Scientist: The target is transposase ISLasa4v, of the ISL3 family, from Ligilactobacillus salivarius: MDNNIKLLLGITDPNLTIDPKYQYTSYIEEKIIKNGKALLCHLYLSYPMYCPNCKALMLHNGTKVVNNVHLSSAGKKLVLSIRKQKYLCPECKKTATAKFKDTNYHDHFSVV

The starting nanobody, numbered sequentially rather than by an antibody scheme, is: EVQLVESGGGLVQAGGSLRLSCVASGIFLSLDNVAWYRQPPGNERDWVATIQDGGTYYADSVKGRFTVSRDNAKNTLYLQMNSLEPEDTATYYCWDAYYDIWGQGTLVTVSS

Co-folded model of the target and the binder:
């Protein structure tokens, strides 16, 4: 199921999955925006992260939601609502946030 | 309805002990990604203890005094707090990282 949705949307990042926070509801919803309708797709970005300083496996430390407007091929705007995992090093206390590998889409799709 | 509910807080004298509980409903607690945080009065939320990927991890300020554990049959996360100090006074929160849900908090007050 996840692979089929990612293929349909052209998403290649293996660390990007359907957000489990929405597993008992719809992870895709229609939203009314200023210039019409859009699909909002709830995704989660997480992977094992190691501290660049200590090399220790980092702990999960909250999340941050970002919204990326994805260029639609189906005649509607698609908004990817990505819940990015945040991390904390248990040894040196440095923090980090998961990075979406296709960040160039942010620049093209962040305009309203 | 999905929620985490903390309990076991209260007023305790320095040197005393408390056991906090966090019961999940509407979900099963994530096996790999659950944690305790605390927010001292007038301060930001601080990490306390984590169960992640079969390991247990503690902030330096509580190491040796606090123990995090879980009972999967009861869907409950525990924090055993021993040798309490006034600096441990805070609202304690549990967090499930996978579902990104927080409890409402339980207040612990440690008096001299």

Colleague: Every structure and every shift in binding here comes from computation, not measurement.

Scientist: What does the binder replacement p.Asn33Asp in CDR1 do?

Colleague: It ranks about the same, so the starting nanobody remains the working design. Asn33 hydrogen-bonds to target His60 and rests against it, whereas aspartate keeps only the bond. Elsewhere, binder Asp100 gains a salt bridge to target Arg83, and binder Gln52 loses its packing against His60.

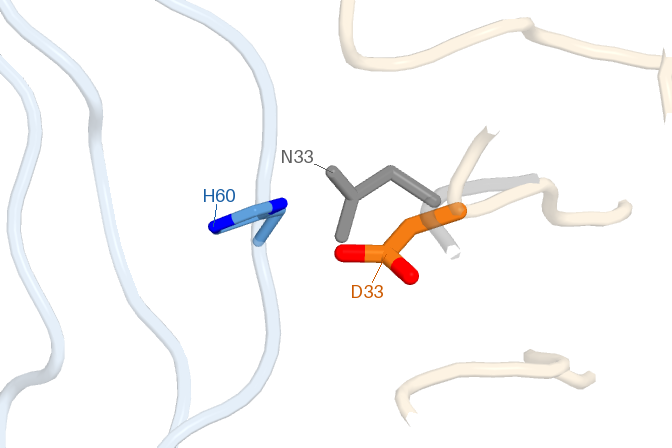
The replacement p.Asn33Asp beside target His60, with the old side chain gray, the new one orange and the target blue. Here and below, any dashes link polar atoms that lie close in one sampled model; the text counts only contacts that most of the models share.

Scientist: What about p.Gln52Ile/p.Tyr98Arg/p.Tyr99Leu/p.Asp100Glu, across CDR2 and CDR3?

Colleague: That is a far poorer predicted binder, with no reliable placement on the target. In the working design, Gln52 hydrogen-bonds to the backbone of target Met58 and His60, which isoleucine's side chain cannot do. Both tyrosines lie against target Pro20, and Asp100 pairs with target Lys21. Any of these changes could contribute.

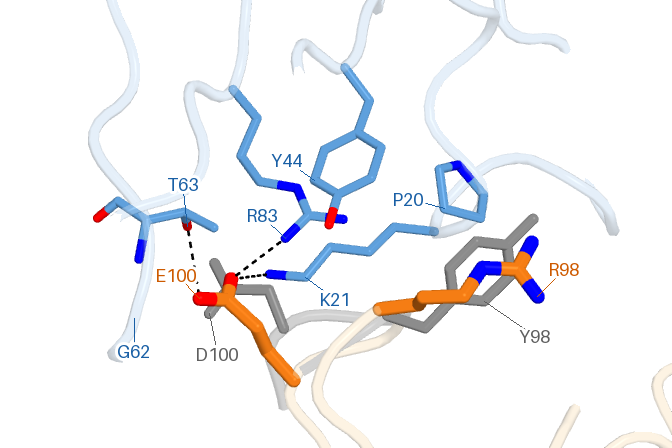
The replacements p.Tyr98Arg/p.Asp100Glu with target Pro20, Lys21, Tyr44, Thr63 and Arg83.

Scientist: And p.Asp53Glu/p.Tyr57Leu/p.Tyr98Arg/p.Asp100Leu, in the same loops?

Colleague: It ranks far lower, and its position is too uncertain to read contacts from. Binder Asp53 only grazes the target, but Tyr57 covers target Leu59 and Pro90. Leucine at 100 cannot reproduce aspartate's salt bridge to target Lys21 or hydrogen bond to Thr63, though this step doesn't isolate that cost.

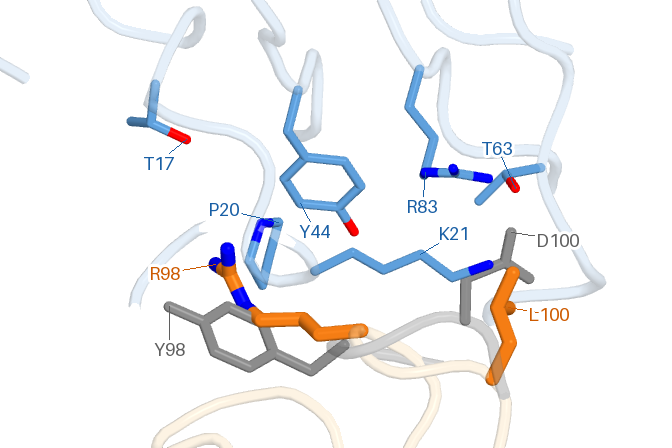
The replacements p.Tyr98Arg/p.Asp100Leu with target Pro20, Lys21, Tyr44, Thr63 and Arg83.

Scientist: Back in CDR1, how does p.Asn33Lys fare?

Colleague: It makes a much poorer predicted binder, without a dependable bound arrangement. Asparagine and aspartate both hydrogen-bond to target His60 from here, so I infer that lysine's length or positive charge suits that spot badly.

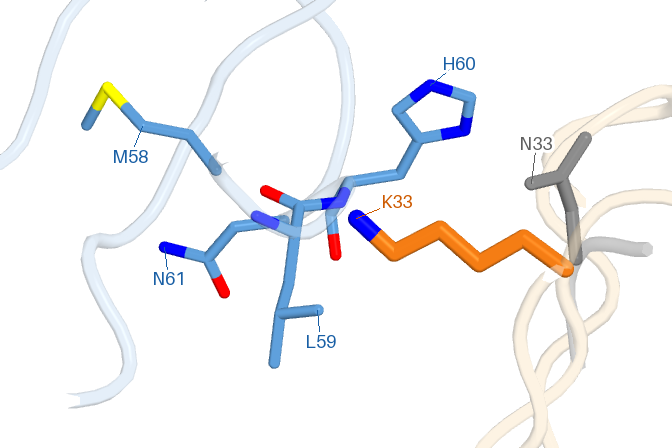
The p.Asn33Lys variant laid onto the earlier pose, beside target Met58, Leu59, His60 and Asn61.

Scientist: What happens with p.Asn33Ser/p.Gln52Gly/p.Gly54Asp/p.Ala97Gly, spanning all three CDRs?

Colleague: It ranks lower, and where it sits is uncertain. Binder Asn33, Gln52 and Ala97 all touch target His60, while binder Gly54 has no consistent partner. Shrinking the side chains around that histidine may leave it poorly supported, but their effects can't be separated.

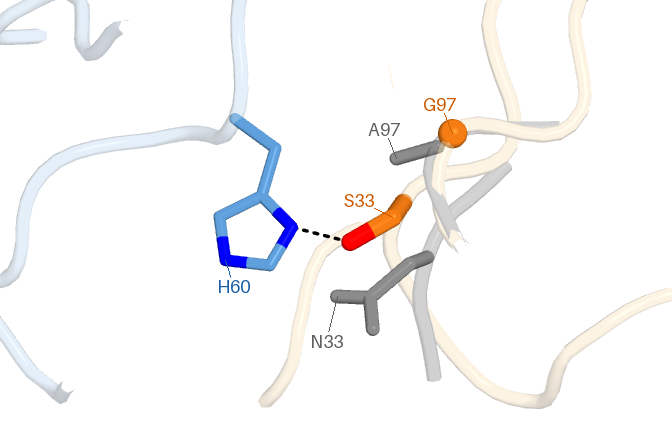
The replacements p.Asn33Ser/p.Ala97Gly around target His60.

Scientist: What does p.Tyr98Arg do alone?

Colleague: The ranking hardly moves, and the working design keeps tyrosine. Arginine preserves the contact with target Pro20 and the backbone hydrogen bond to target Arg83. Packing against target Tyr44 goes, as does that between binder Tyr99 and Pro20. So this replacement by itself doesn't explain the earlier combinations containing it.

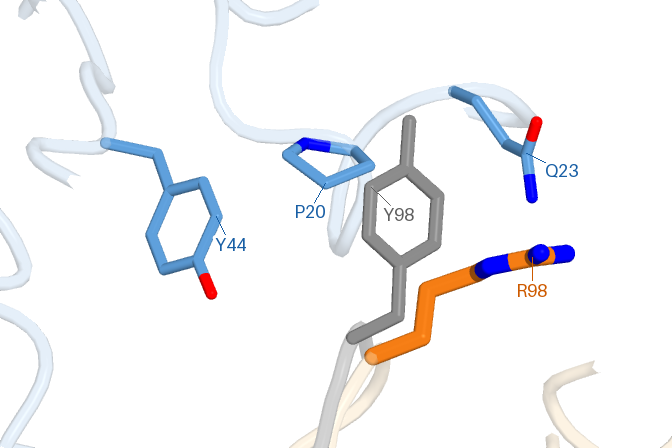
The replacement p.Tyr98Arg near target Pro20, Gln23 and Tyr44.

Scientist: How about p.Gln52Ser/p.Tyr57Ile/p.Tyr98Ser/p.Asp100Gln?

Colleague: This combination ranks far lower and yields no trustworthy pose. Serine at 52 is probably too short for glutamine's bonds to the target backbone, and a neutral residue at 100 cannot form the salt bridge to target Lys21. The rings covering target Leu59 and Pro20 also go, so no single cause stands out.

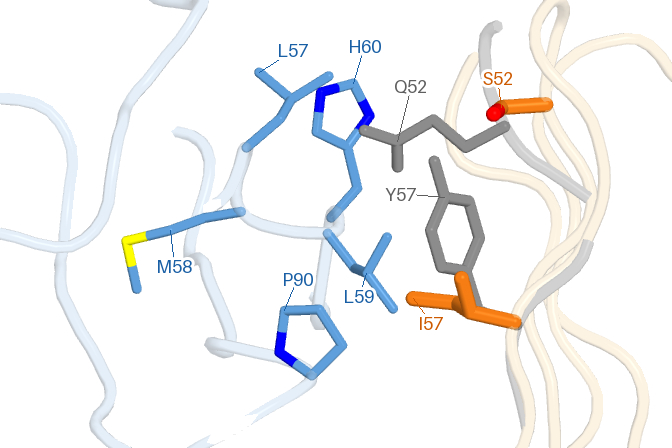
The replacements p.Gln52Ser/p.Tyr57Ile laid onto the earlier pose, near target Met58, Leu59, His60 and Pro90.

Scientist: And p.Tyr99His, in CDR3?

Colleague: It ranks about level and isn't carried forward. Histidine retains tyrosine's hydrogen bond to target Gln23 but gives up its packing against Pro20 and Gln23, while binder Ala97 loses contact with target His60. That packing seems to add little here.

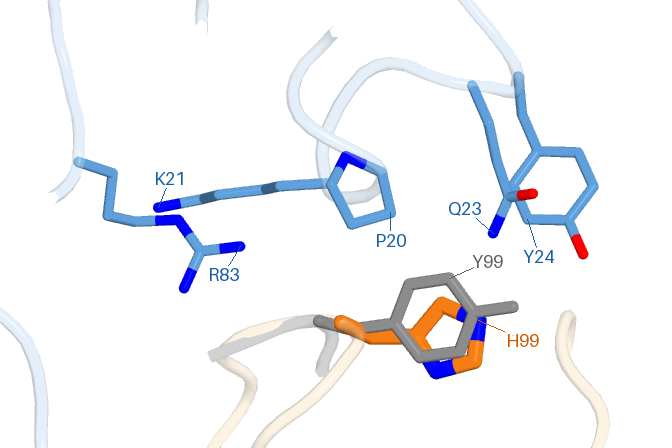
The replacement p.Tyr99His near target Pro20, Lys21 and Gln23.

Scientist: What comes of p.Ala97Trp, in the same loop?

Colleague: It is a better predicted binder and becomes the working design. Alanine touches only target His60. Tryptophan keeps that contact and adds hydrogen bonding to target Tyr44 and Gln85, suggesting that its large ring, with a polar NH, fills room that alanine leaves empty. Elsewhere, binder Trp47 meets target Lys93 and binder Asp100 gains a salt bridge to target Arg83, while binder Gln52, Trp95 and Tyr98 each lose some packing.

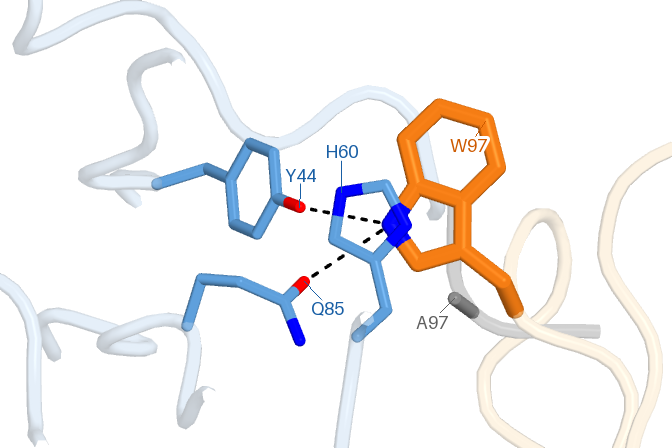
The replacement p.Ala97Trp with target Tyr44, His60 and Gln85.

Scientist: With Trp97 in place, what does p.Gln52Leu do in CDR2?

Colleague: The result is a far poorer predicted binder that can't be reliably positioned. Glutamine lies against target Leu59 and hydrogen-bonds to the backbone of Met58 and His60, as well as to the histidine's side chain. Leucine has similar bulk but no amide, so the missing bonds are the likely cause. This may also bear on the earlier combinations that replace Gln52.

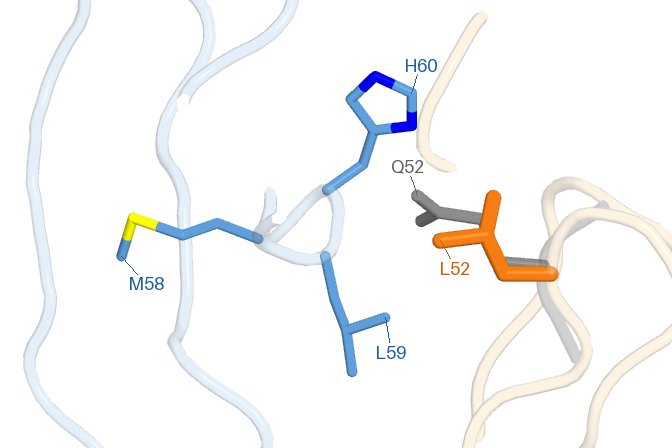
The p.Gln52Leu variant laid onto the earlier pose, beside target Met58, Leu59 and His60.

Scientist: Where does p.Asn33Ser/p.Tyr57Met/p.Tyr98Leu/p.Tyr99Asn land?

Colleague: It ranks higher, and all four replacements enter the working design. The pose shifts. Binder Met57 lies against target Leu57 and Leu59, instead of tyrosine's Leu59 and Pro90. Binder Leu98 trades tyrosine's hydrogen bond to target Gln23 for packing against Pro20, Lys21 and Arg83. Binder Ser33 gives up the contacts with target His60, and binder Asn99, like the tyrosine it replaces, merely brushes target Lys21.

Meanwhile binder Gln52, Trp95 and Trp97 gain packing, while framework Tyr37 loses its hydrogen bond to target Asn61 and framework Trp47 leaves target Leu88 and Lys93. A closer nonpolar fit may outweigh those losses, but no one replacement can take the credit.

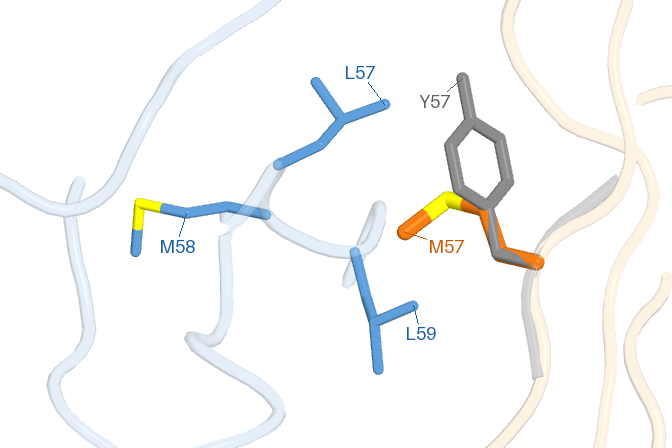
The replacement p.Tyr57Met near target Leu57, Met58 and Leu59, with the old binder laid onto the new pose.

Scientist: What follows from p.Leu98Lys?

Colleague: It ranks far lower, with no clear way of sitting on the target. Leucine rests against target Lys21 and Arg83, so lysine may be repelled by their positive charges. Arginine is tolerated here in the starting design, so any such penalty would depend on the shifted pose or on the particular side chain.

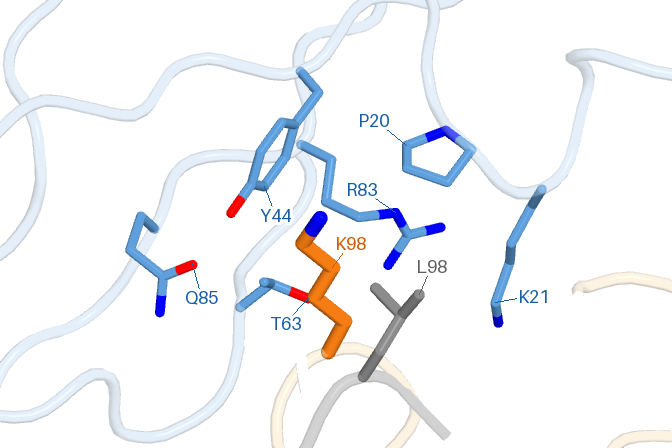
The replacement p.Leu98Lys among target Pro20, Lys21, Tyr44 and Arg83.

Scientist: And p.Thr50Ser/p.Gln52Glu/p.Asp53Gln/p.Trp97His, in CDR2 and CDR3?

Colleague: That gives a much poorer predicted binder whose placement is unresolved. Binder Thr50 and Asp53 only skim the target, so I suspect the other two positions, though neither is isolated. Glutamate lacks glutamine's hydrogen-bond donor, and histidine is probably too small to span target His60, Gly62, Thr63 and Gln85 as tryptophan does.

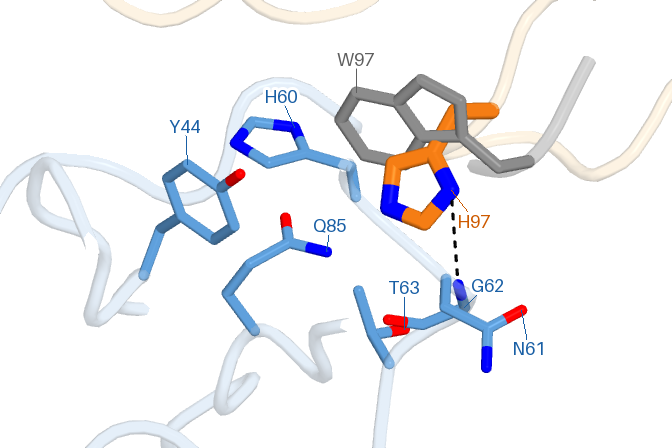
The replacement p.Trp97His with target His60, Gly62, Thr63 and Gln85.

Scientist: What about p.Phe28Val, in CDR1?

Colleague: Its rank is essentially unchanged, and phenylalanine stays. The ring leans on target Tyr24, whereas the shorter valine finds no lasting partner. That contact appears to contribute little.

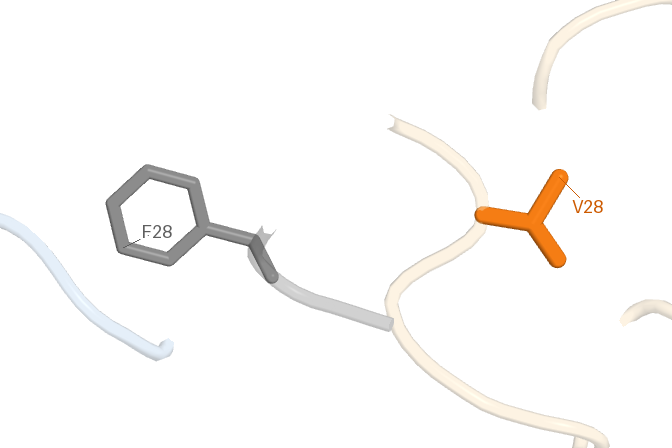
The replacement p.Phe28Val, with the old binder laid onto the new pose and no target residue close enough to draw.

Scientist: How does p.Leu98Trp compare?

Colleague: It is a poorer predicted binder. Tryptophan still meets target Pro20 and Arg83 and reaches Tyr44 and Thr63, but leaves Lys21. Binder Trp97 loses its own contact with target Thr63, so the neighbouring rings may compete for space.

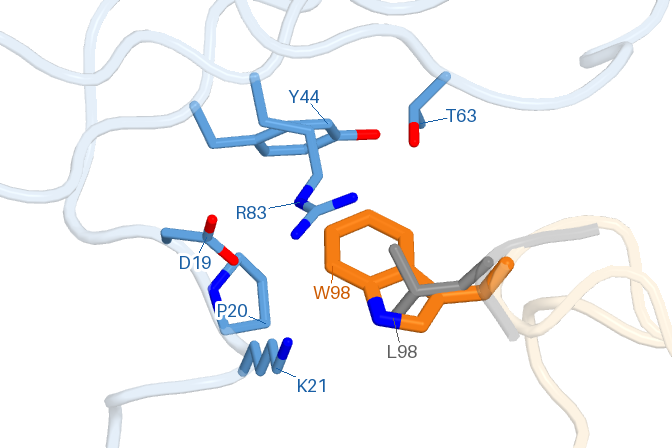
The replacement p.Leu98Trp among target Pro20, Lys21, Tyr44, Thr63 and Arg83.

Scientist: And next door, p.Asn99Phe?

Colleague: This one ranks lower. Phenylalanine settles against target Lys21, which asparagine hardly reaches, and binder Trp95 picks up target Gly62. But binder Leu98 loses Lys21, and binder Trp97 loses target Gly62 and Thr63. The new contact seems to come at its neighbours' expense.

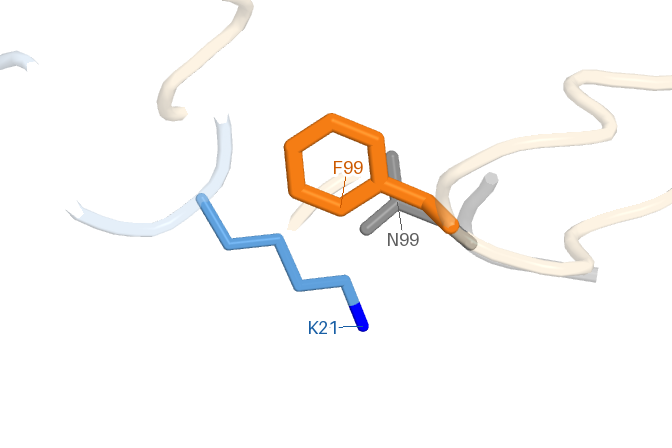
The replacement p.Asn99Phe beside target Lys21.

Scientist: Which design ranks highest overall?

Colleague: The one carrying p.Asn33Ser/p.Tyr57Met/p.Ala97Trp/p.Tyr98Leu/p.Tyr99Asn. It is a far better predicted binder than the start, with a confidently modelled interface. Its sequence is: EVQLVESGGGLVQAGGSLRLSCVASGIFLSLDSVAWYRQPPGNERDWVATIQDGGTMYADSVKGRFTVSRDNAKNTLYLQMNSLEPEDTATYYCWDWLNDIWGQGTLVTVSS

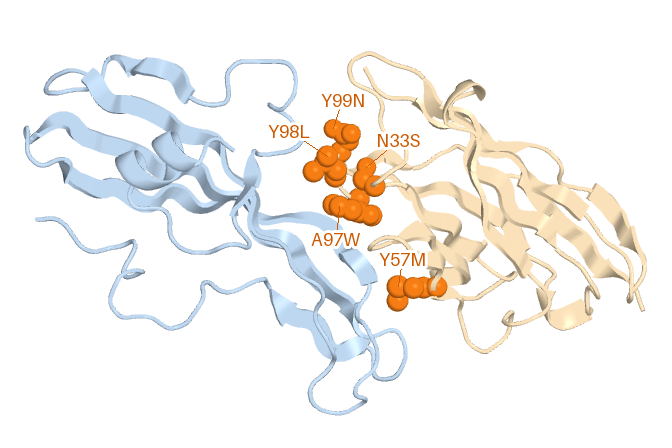
The whole final complex, target pale blue and binder pale orange, with side chains that differ from the start as orange spheres.

Scientist: So what does this target want from a binder?

Colleague: The predictions favor a grip on the target stretch from Leu57 to Thr63. At binder position 52 they favor glutamine, whose amide bonds to the backbone of target Met58 and His60; every variant replacing it ranks lower. At 97 they favor tryptophan, broad enough to cover target His60, Gly62, Thr63 and Gln85.

Around these, the best design puts nonpolar side chains: Met57 against target Leu57 and Leu59, though its benefit is never isolated, and the medium-sized Leu98 against target Pro20, Lys21 and Arg83. Binder Trp47 and Trp95 add packing but are never varied. The predictions disfavor lysine at binder position 33 and, in the final pose, lysine or tryptophan at 98 and phenylalanine at 99, where the added rings appear to disturb Trp97's contacts.